User: How can a small protein grip a surface where exposed β-strands mix greasy side chains with charged ones? The target is the probable chemoreceptor glutamine deamidase CheD from Jannaschia, and the binder is a 65-residue minibinder.

Target: MRESAIRQIRDPTVSAGSGASADRWLEVGQGAFVVSRDPYLVLTATLGSCVAVIFYDAGARIGGMTHIFRCVDPGPAGGGAVVAEIEMLVNALMREGSPRSILQARVVGGAHILNRGRNVGGAMAHVALEYLQAERIDLVDHDVGGIRARRIAFNPVAGGLMVSYPGSMITVAEPSDLPARDDSTELF

Starting binder: EEFNLDDDDDDDDIFALLFQFRIFFEINDSDPDDEIKFKFYGGKSRNRRKKIEVTGKELKKLLSQ

A model of the two together, with the target as the first chain:
Amino acid sequence: MRESAIRQIRDPTVSAGSGASADRWLEVGQGAFVVSRDPYLVLTATLGSCVAVIFYDAGARIGGMTHIFRCVDPGPAGGGAVVAEIEMLVNALMREGSPRSILQARVVGGAHILNRGRNVGGAMAHVALEYLQAERIDLVDHDVGGIRARRIAFNPVAGGLMVSYPGSMITVAEPSDLPARDDSTELF
Amino acid sequence: EEFNLDDDDDDDDIFALLFQFRIFFEINDSDPDDEIKFKFYGGKSRNRRKKIEVTGKELKKLLSQ
Repeated sequence: MRESAIRQIRDPTVSAGSGASADRWLEVGQGAFVVSRDPYLVLTATLGSCVAVIFYDAGARIGGMTHIFRCVDPGPAGGGAVVAEIEMLVNALMREGSPRSILQARVVGGAHILNRGRNVGGAMAHVALEYLQAERIDLVDHDVGGIRARRIAFNPVAGGLMVSYPGSMITVAEPSDLPARDDSTELF
Repeated sequence: EEFNLDDDDDDDDIFALLFQFRIFFEINDSDPDDEIKFKFYGGKSRNRRKKIEVTGKELKKLLSQ
């Protein structure tokens, strides 16, 4: 028996599709999260400065991913928006029967793409890592920082995560050609 | 069991991991540039911190059988 994916989306723009083998993929957009028990579903994201937090319950074979880009204000309480998005995913997993004590966490992304200006990606990644430590959630691994974008795929039932660094493959998204989306934030 | 075995054969682990992501490779470019790096984490390995790293060249070889 197969259960449908559980998702909550802040941004209605979501890409999804299927292949010839009945397998499916779902791109988790910025501000969204997905939880799934569907053994045929792979969750994907492309991460520049954004951060993904991934949780997996190996015993129940359920996992989820959130894709975060939020302001981190100066000072010790400045990461609240990031924490709120992580907690939405944790709460969704707890509603599915997965307590914090059994979740395995991974954190990916948070690049400083041009190595210039405010390191907004590093700030978000730091907040996520500190949250996991403070909540005593088992941080199994992380792949954060640096100056290269990441493309990720996560299988929520099998628990595998793939990360690639397609910097030469993502030339269209060069920061100098993009609108300055970070100019409206007060991250430091 | 006489041996401390299972889950540690890199070739078997990488094929199991590739199988988890077969749809990703069906619909995305299965012909990545040779120097692009891929890291694989997790899966069924007893060492949940295990990482496998391959290049695009190695990945294309694996996908072609």

Expert: It has to cover the nonpolar patches while finding partners for the polar groups it buries. The starting binder lays its first helix across target V42, A153 and M162. Its first strand pairs with target L161 and V163 through backbone hydrogen bonds, and the following loop reaches toward target D138 and V140. All the structures and effects discussed here are computed predictions, not measurements.

User: What does F21E do in the binder's helix?

Expert: Predicted affinity is lower. F21 lies against target A153, F154 and G160 through M162, whereas glutamate only grazes N155, A158 and G160, and the binder shifts. A charged group is probably a poor substitute for a ring on this largely nonpolar patch.

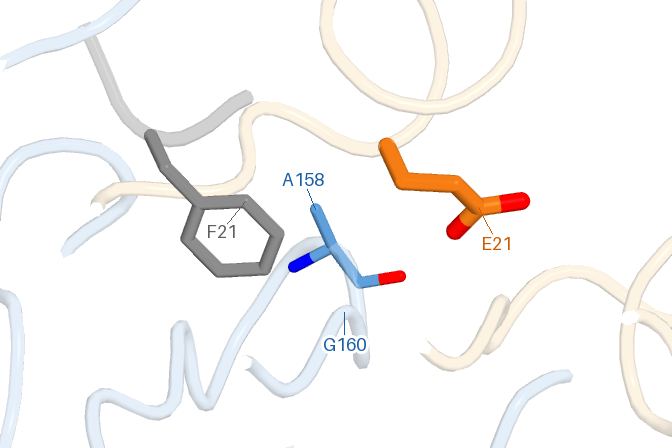
F21E near target A158 and G160, with the old side chain gray, the new one orange and target residues blue. Dashes in these pictures mark polar contacts in a single prediction; some don't hold up in repeat predictions, and the text doesn't count them.

User: And I23R/F24R, further along that helix?

Expert: Predicted binding is much weaker, and the variant cannot be placed reliably. In the parent, I23 touches target W25 and V42, among others, while F24 meets T44, R151, A153 and M162. Burying two positive charges there is plausibly costly, though their effects cannot be separated.

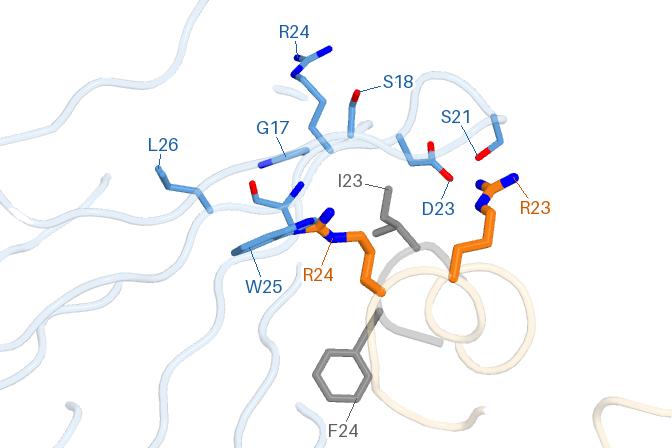
I23R/F24R laid onto the parent's pose, near target D23, R24 and W25.

User: What about F40W/Y41F in the binder's strand?

Expert: The pair is expected to hurt badly, leaving no trustworthy binding arrangement. Phenylalanine lacks the hydroxyl with which Y41 can hydrogen-bond to target D143, and tryptophan adds bulk where F40 meets target M162. Either could be responsible.

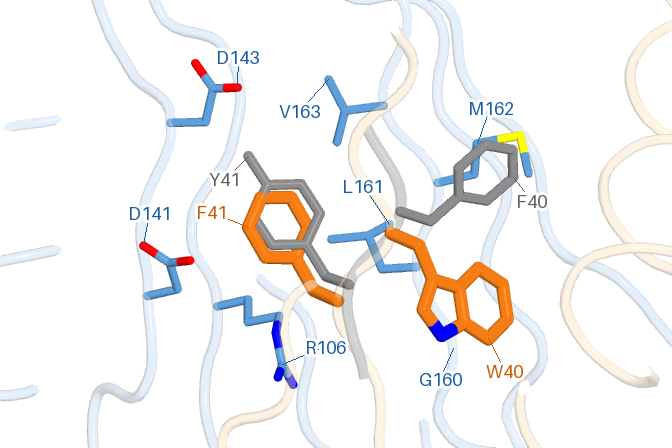
F40W/Y41F with target D143, L161 and M162.

User: How does Q20R fare?

Expert: It is far inferior by the score, with an uncertain placement. Binder Q20 nestles against target N155 and A158, hydrogen-bonding to N155 through its backbone and to the backbone of G160. Arginine may be too long to reproduce that fit.

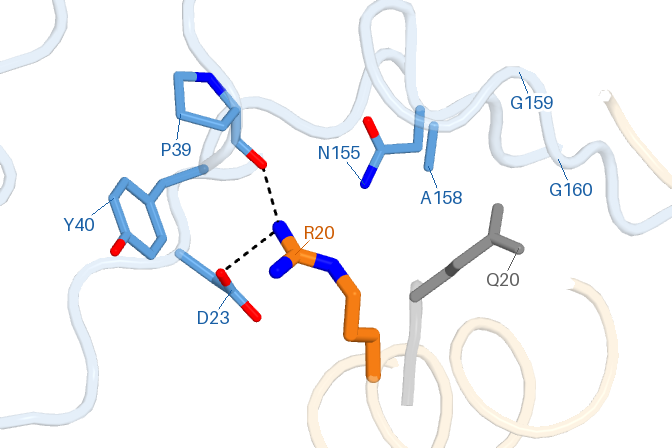
Q20R with target N155, A158 and G160.

User: What happens with F40M?

Expert: The variant is predicted to bind more weakly. The binder moves, and position 40 trades target M162 for G159 and a backbone hydrogen bond to R106. Binder Q20 also loses its bond to target G160. The rigid ring may help keep the binder in register.

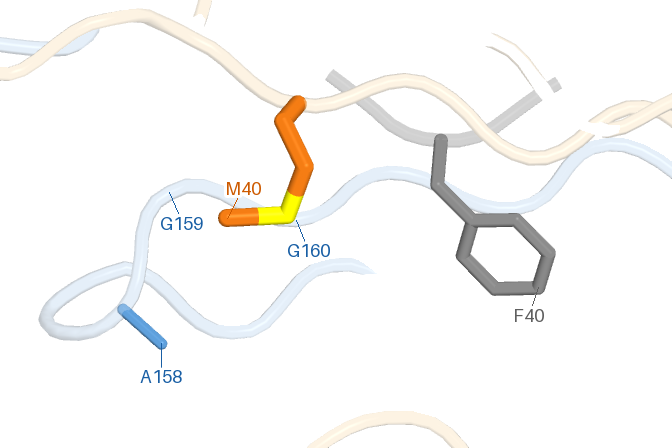
F40M near target A158, G159 and G160, with the parent laid onto the new pose.

User: And F21H/F40I?

Expert: Predicted affinity is far lower, and no dependable complex emerges. Both binder phenylalanines touch target M162 in the parent. A more polar ring at 21 and a smaller, branched side chain at 40 may together undermine that cluster.

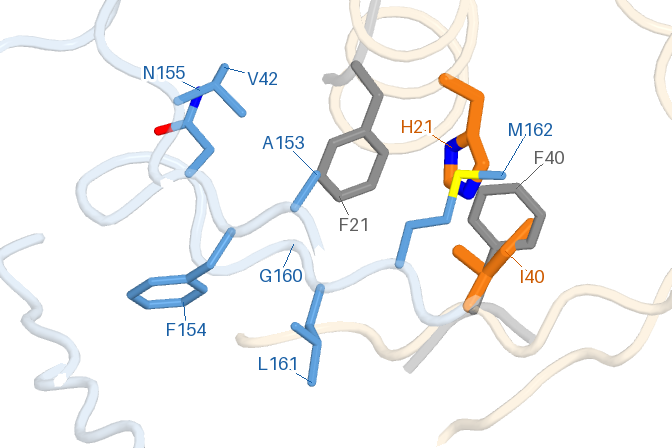
F21H/F40I with target A153, F154, L161 and M162.

User: What does G43P/R49H do in the loop after the strand?

Expert: Predicted binding is stronger, and this becomes the parent. G43 only skims the target, but proline rests against target Y56 and G159. H49 keeps R49's contact with target V140, exchanging a hydrogen bond to that residue's backbone for one to D141.

The loop also rearranges: binder R48 loses its salt bridge to target D138, while K44 gains one, along with a backbone hydrogen bond to Q104. Proline may stiffen the loop favorably, but the credit belongs to the pair.

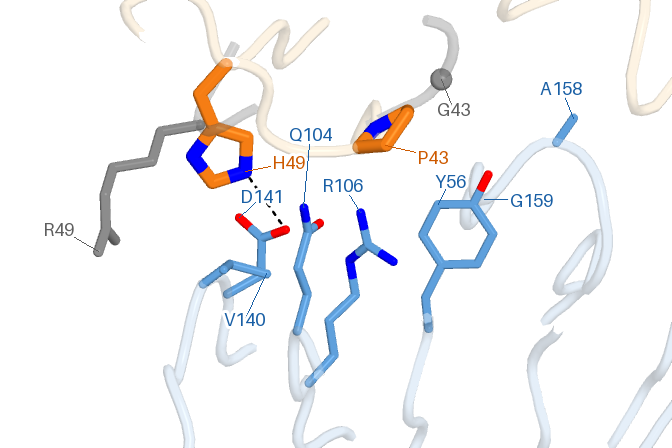
G43P/R49H near target Y56, V140, D141 and G159, with the previous parent laid onto the new pose.

User: How about I23L/F40I on that parent?

Expert: This combination is expected to hurt. I23 sits against target D23, R24 and W25, while leucine merely brushes D23. I40 still reaches target M162, but binder Q20 loses contacts around N155 and G160. Side-chain shape seems to matter, though neither substitution can be blamed alone.

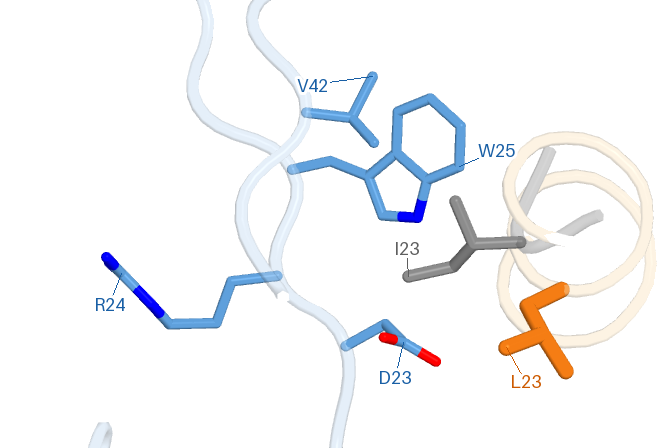
I23L from this pair, with target D23, R24, W25 and V42.

User: What about H49N?

Expert: Predicted affinity is lower. Asparagine hydrogen-bonds to the backbone of target V140, but gives up histidine's packing against V140 and its bond to D141. The ring apparently offers a useful combination of flat surface and polar nitrogen.

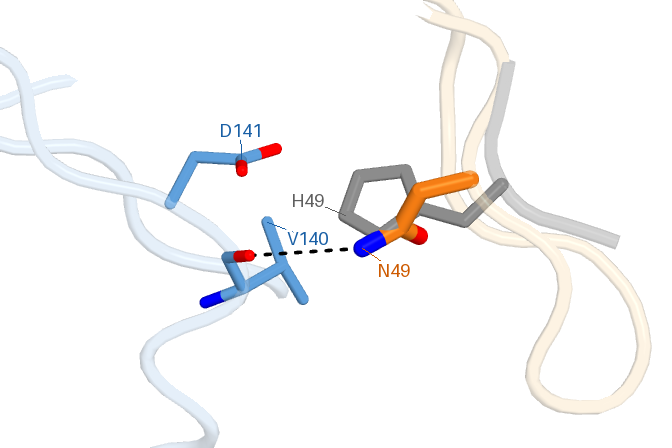
H49N with target V140 and D141.

User: Back in the helix, what does F24L do?

Expert: It is predicted to bind more tightly and is carried forward as the parent. F24 contacts target T44, A153 and M162; leucine keeps T44 and turns to W25 and V42. The smaller aliphatic side chain probably suits that nonpolar spot better, even though binder E26 now sits near the like-charged target D23.

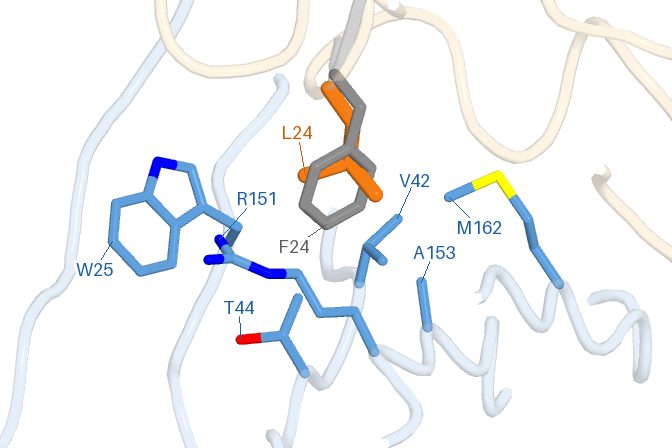
F24L with target W25, V42, T44, A153 and M162.

User: And Q20N/F25T?

Expert: Predicted binding is much weaker. The shorter N20 makes only glancing contact with target N155, A158 and G160, and T25 loses the contact F25 has with M162. The binder shifts, pulling its F21 away from target A153, F154 and G160. Shortening both side chains seems to unseat the helix.

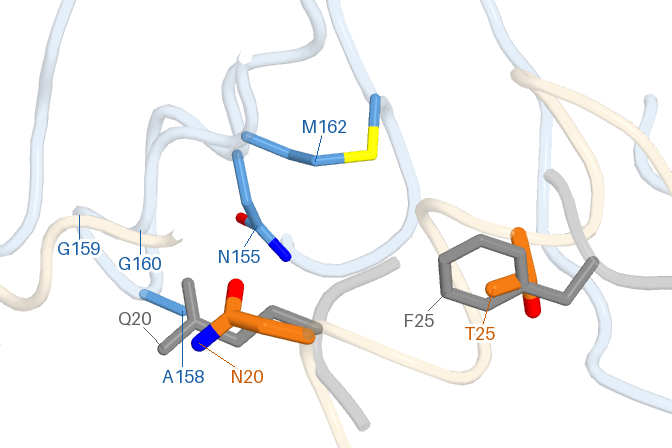
Q20N/F25T with target N155, A158, G160 and M162.

User: What about I27P, just past the helix?

Expert: Predicted affinity is about the same, and the parent is kept. I27 hardly reaches target W25, and proline makes no consistent contact. Binder L24 loses target V42 and T44, but E26 is no longer close to target D23, so the effects may cancel.

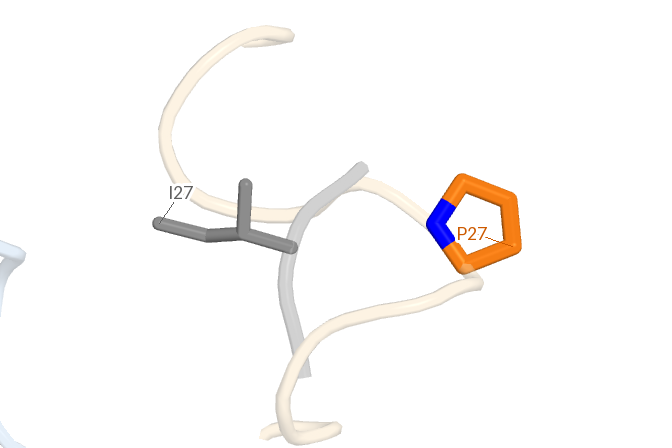
I27P, with the parent laid onto the new pose and no target residue close enough to draw.

User: How does F40M fare on the current parent?

Expert: It is again inferior by the score. This time methionine keeps the contact with target M162, and binder F21 adds one with V42, so the contacts do not explain the decline. Phenylalanine may simply provide a firmer surface.

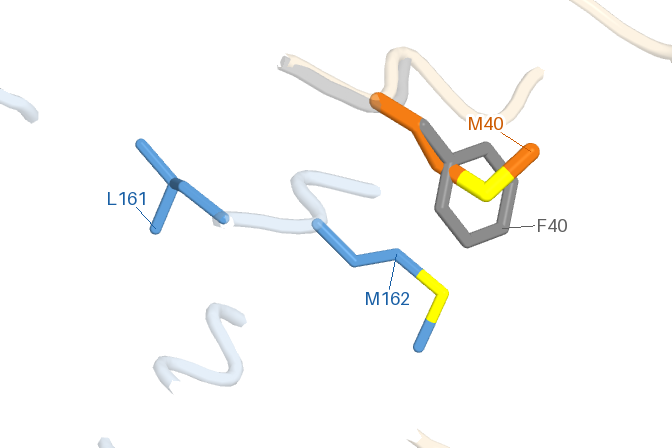
F40M with target L161 and M162.

User: What does D6N/P43I do?

Expert: It is expected to hurt substantially. Binder position 6 has no stable contact either way. I43 keeps target G159 but loses Y56, while binder K44 loses its bonds to target Q104 and D138, and K39 its salt bridge to D143. That points toward the loop substitution, without ruling out D6N.

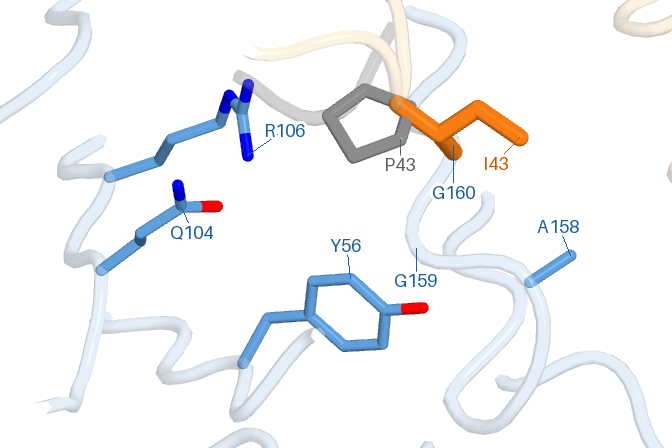
P43I from this pair, with target Y56, Q104, R106 and G159.

User: And P43L by itself?

Expert: Predicted affinity is far lower. Leucine keeps target Y56 and G159 and adds R106 and G160, yet binder K44 again loses Q104 and D138. Proline's value therefore seems to lie in shaping the backbone, which extra side-chain contact does not replace.

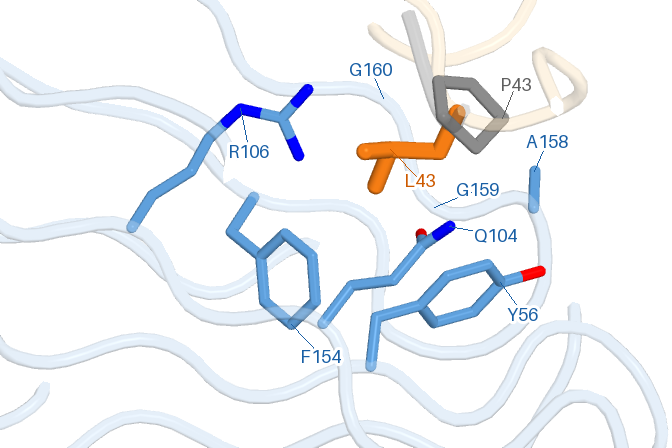
P43L with target Y56, R106, G159 and G160.

User: What about I36E/F38L, around the start of the strand?

Expert: This variant is predicted to bind more weakly. E36 makes closer contact than isoleucine with target S164 through P166, including a hydrogen bond to S164, and L38 keeps F38's partners, M162 and S164. However, the binder's helix loses Q20's backbone bond to target N155 and R22's salt bridge to target D23. Those losses may outweigh the local gain.

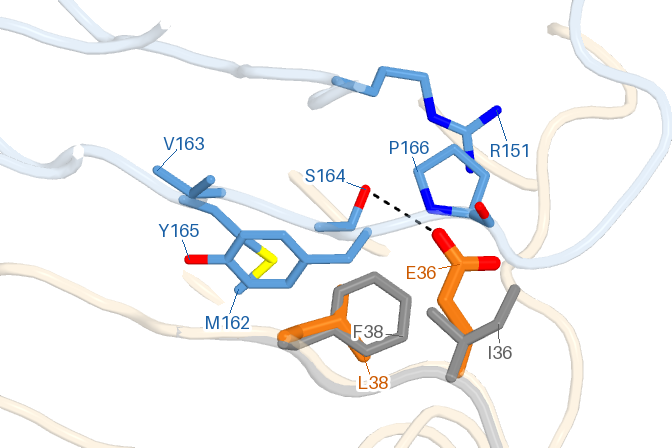
I36E/F38L with target M162, S164, Y165 and P166.

User: Where does that leave the design?

Expert: The best design carries F24L/G43P/R49H. It has a confidently modelled interface and much stronger predicted binding than the starting binder.

Final binder: EEFNLDDDDDDDDIFALLFQFRILFEINDSDPDDEIKFKFYGPKSRNRHKKIEVTGKELKKLLSQ

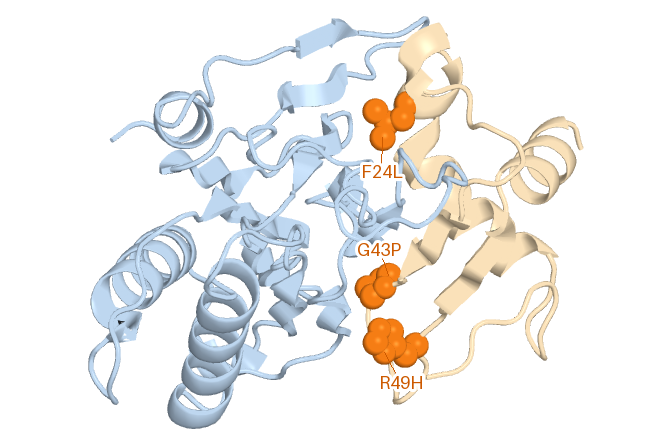
The final complex, with the target pale blue, the binder pale orange and side chains that differ from the start as orange spheres.

User: So what does this target want from a binder?

Expert: The predictions favor a nonpolar core with well-placed polar groups around it. Binder F21 and F40 are best left aromatic against target M162, with F25 and F38 completing the cluster, although those two change only in paired substitutions. I23 and the compact L24 cover the patch around target W25 and V42, while Q20 fits against N155 and G160.

Binder K39 and Y41 pair their backbones with target V163 and L161, and both also engage D143. In the loop, the predictions favor proline at 43, apparently positioning K44 toward target D138, and histidine at 49 beside V140 and D141.

They argue against new charges on the helix's contact face, methionine at 40, bulky aliphatic replacements for P43, and local gains that come at the expense of hydrogen bonds and salt bridges elsewhere.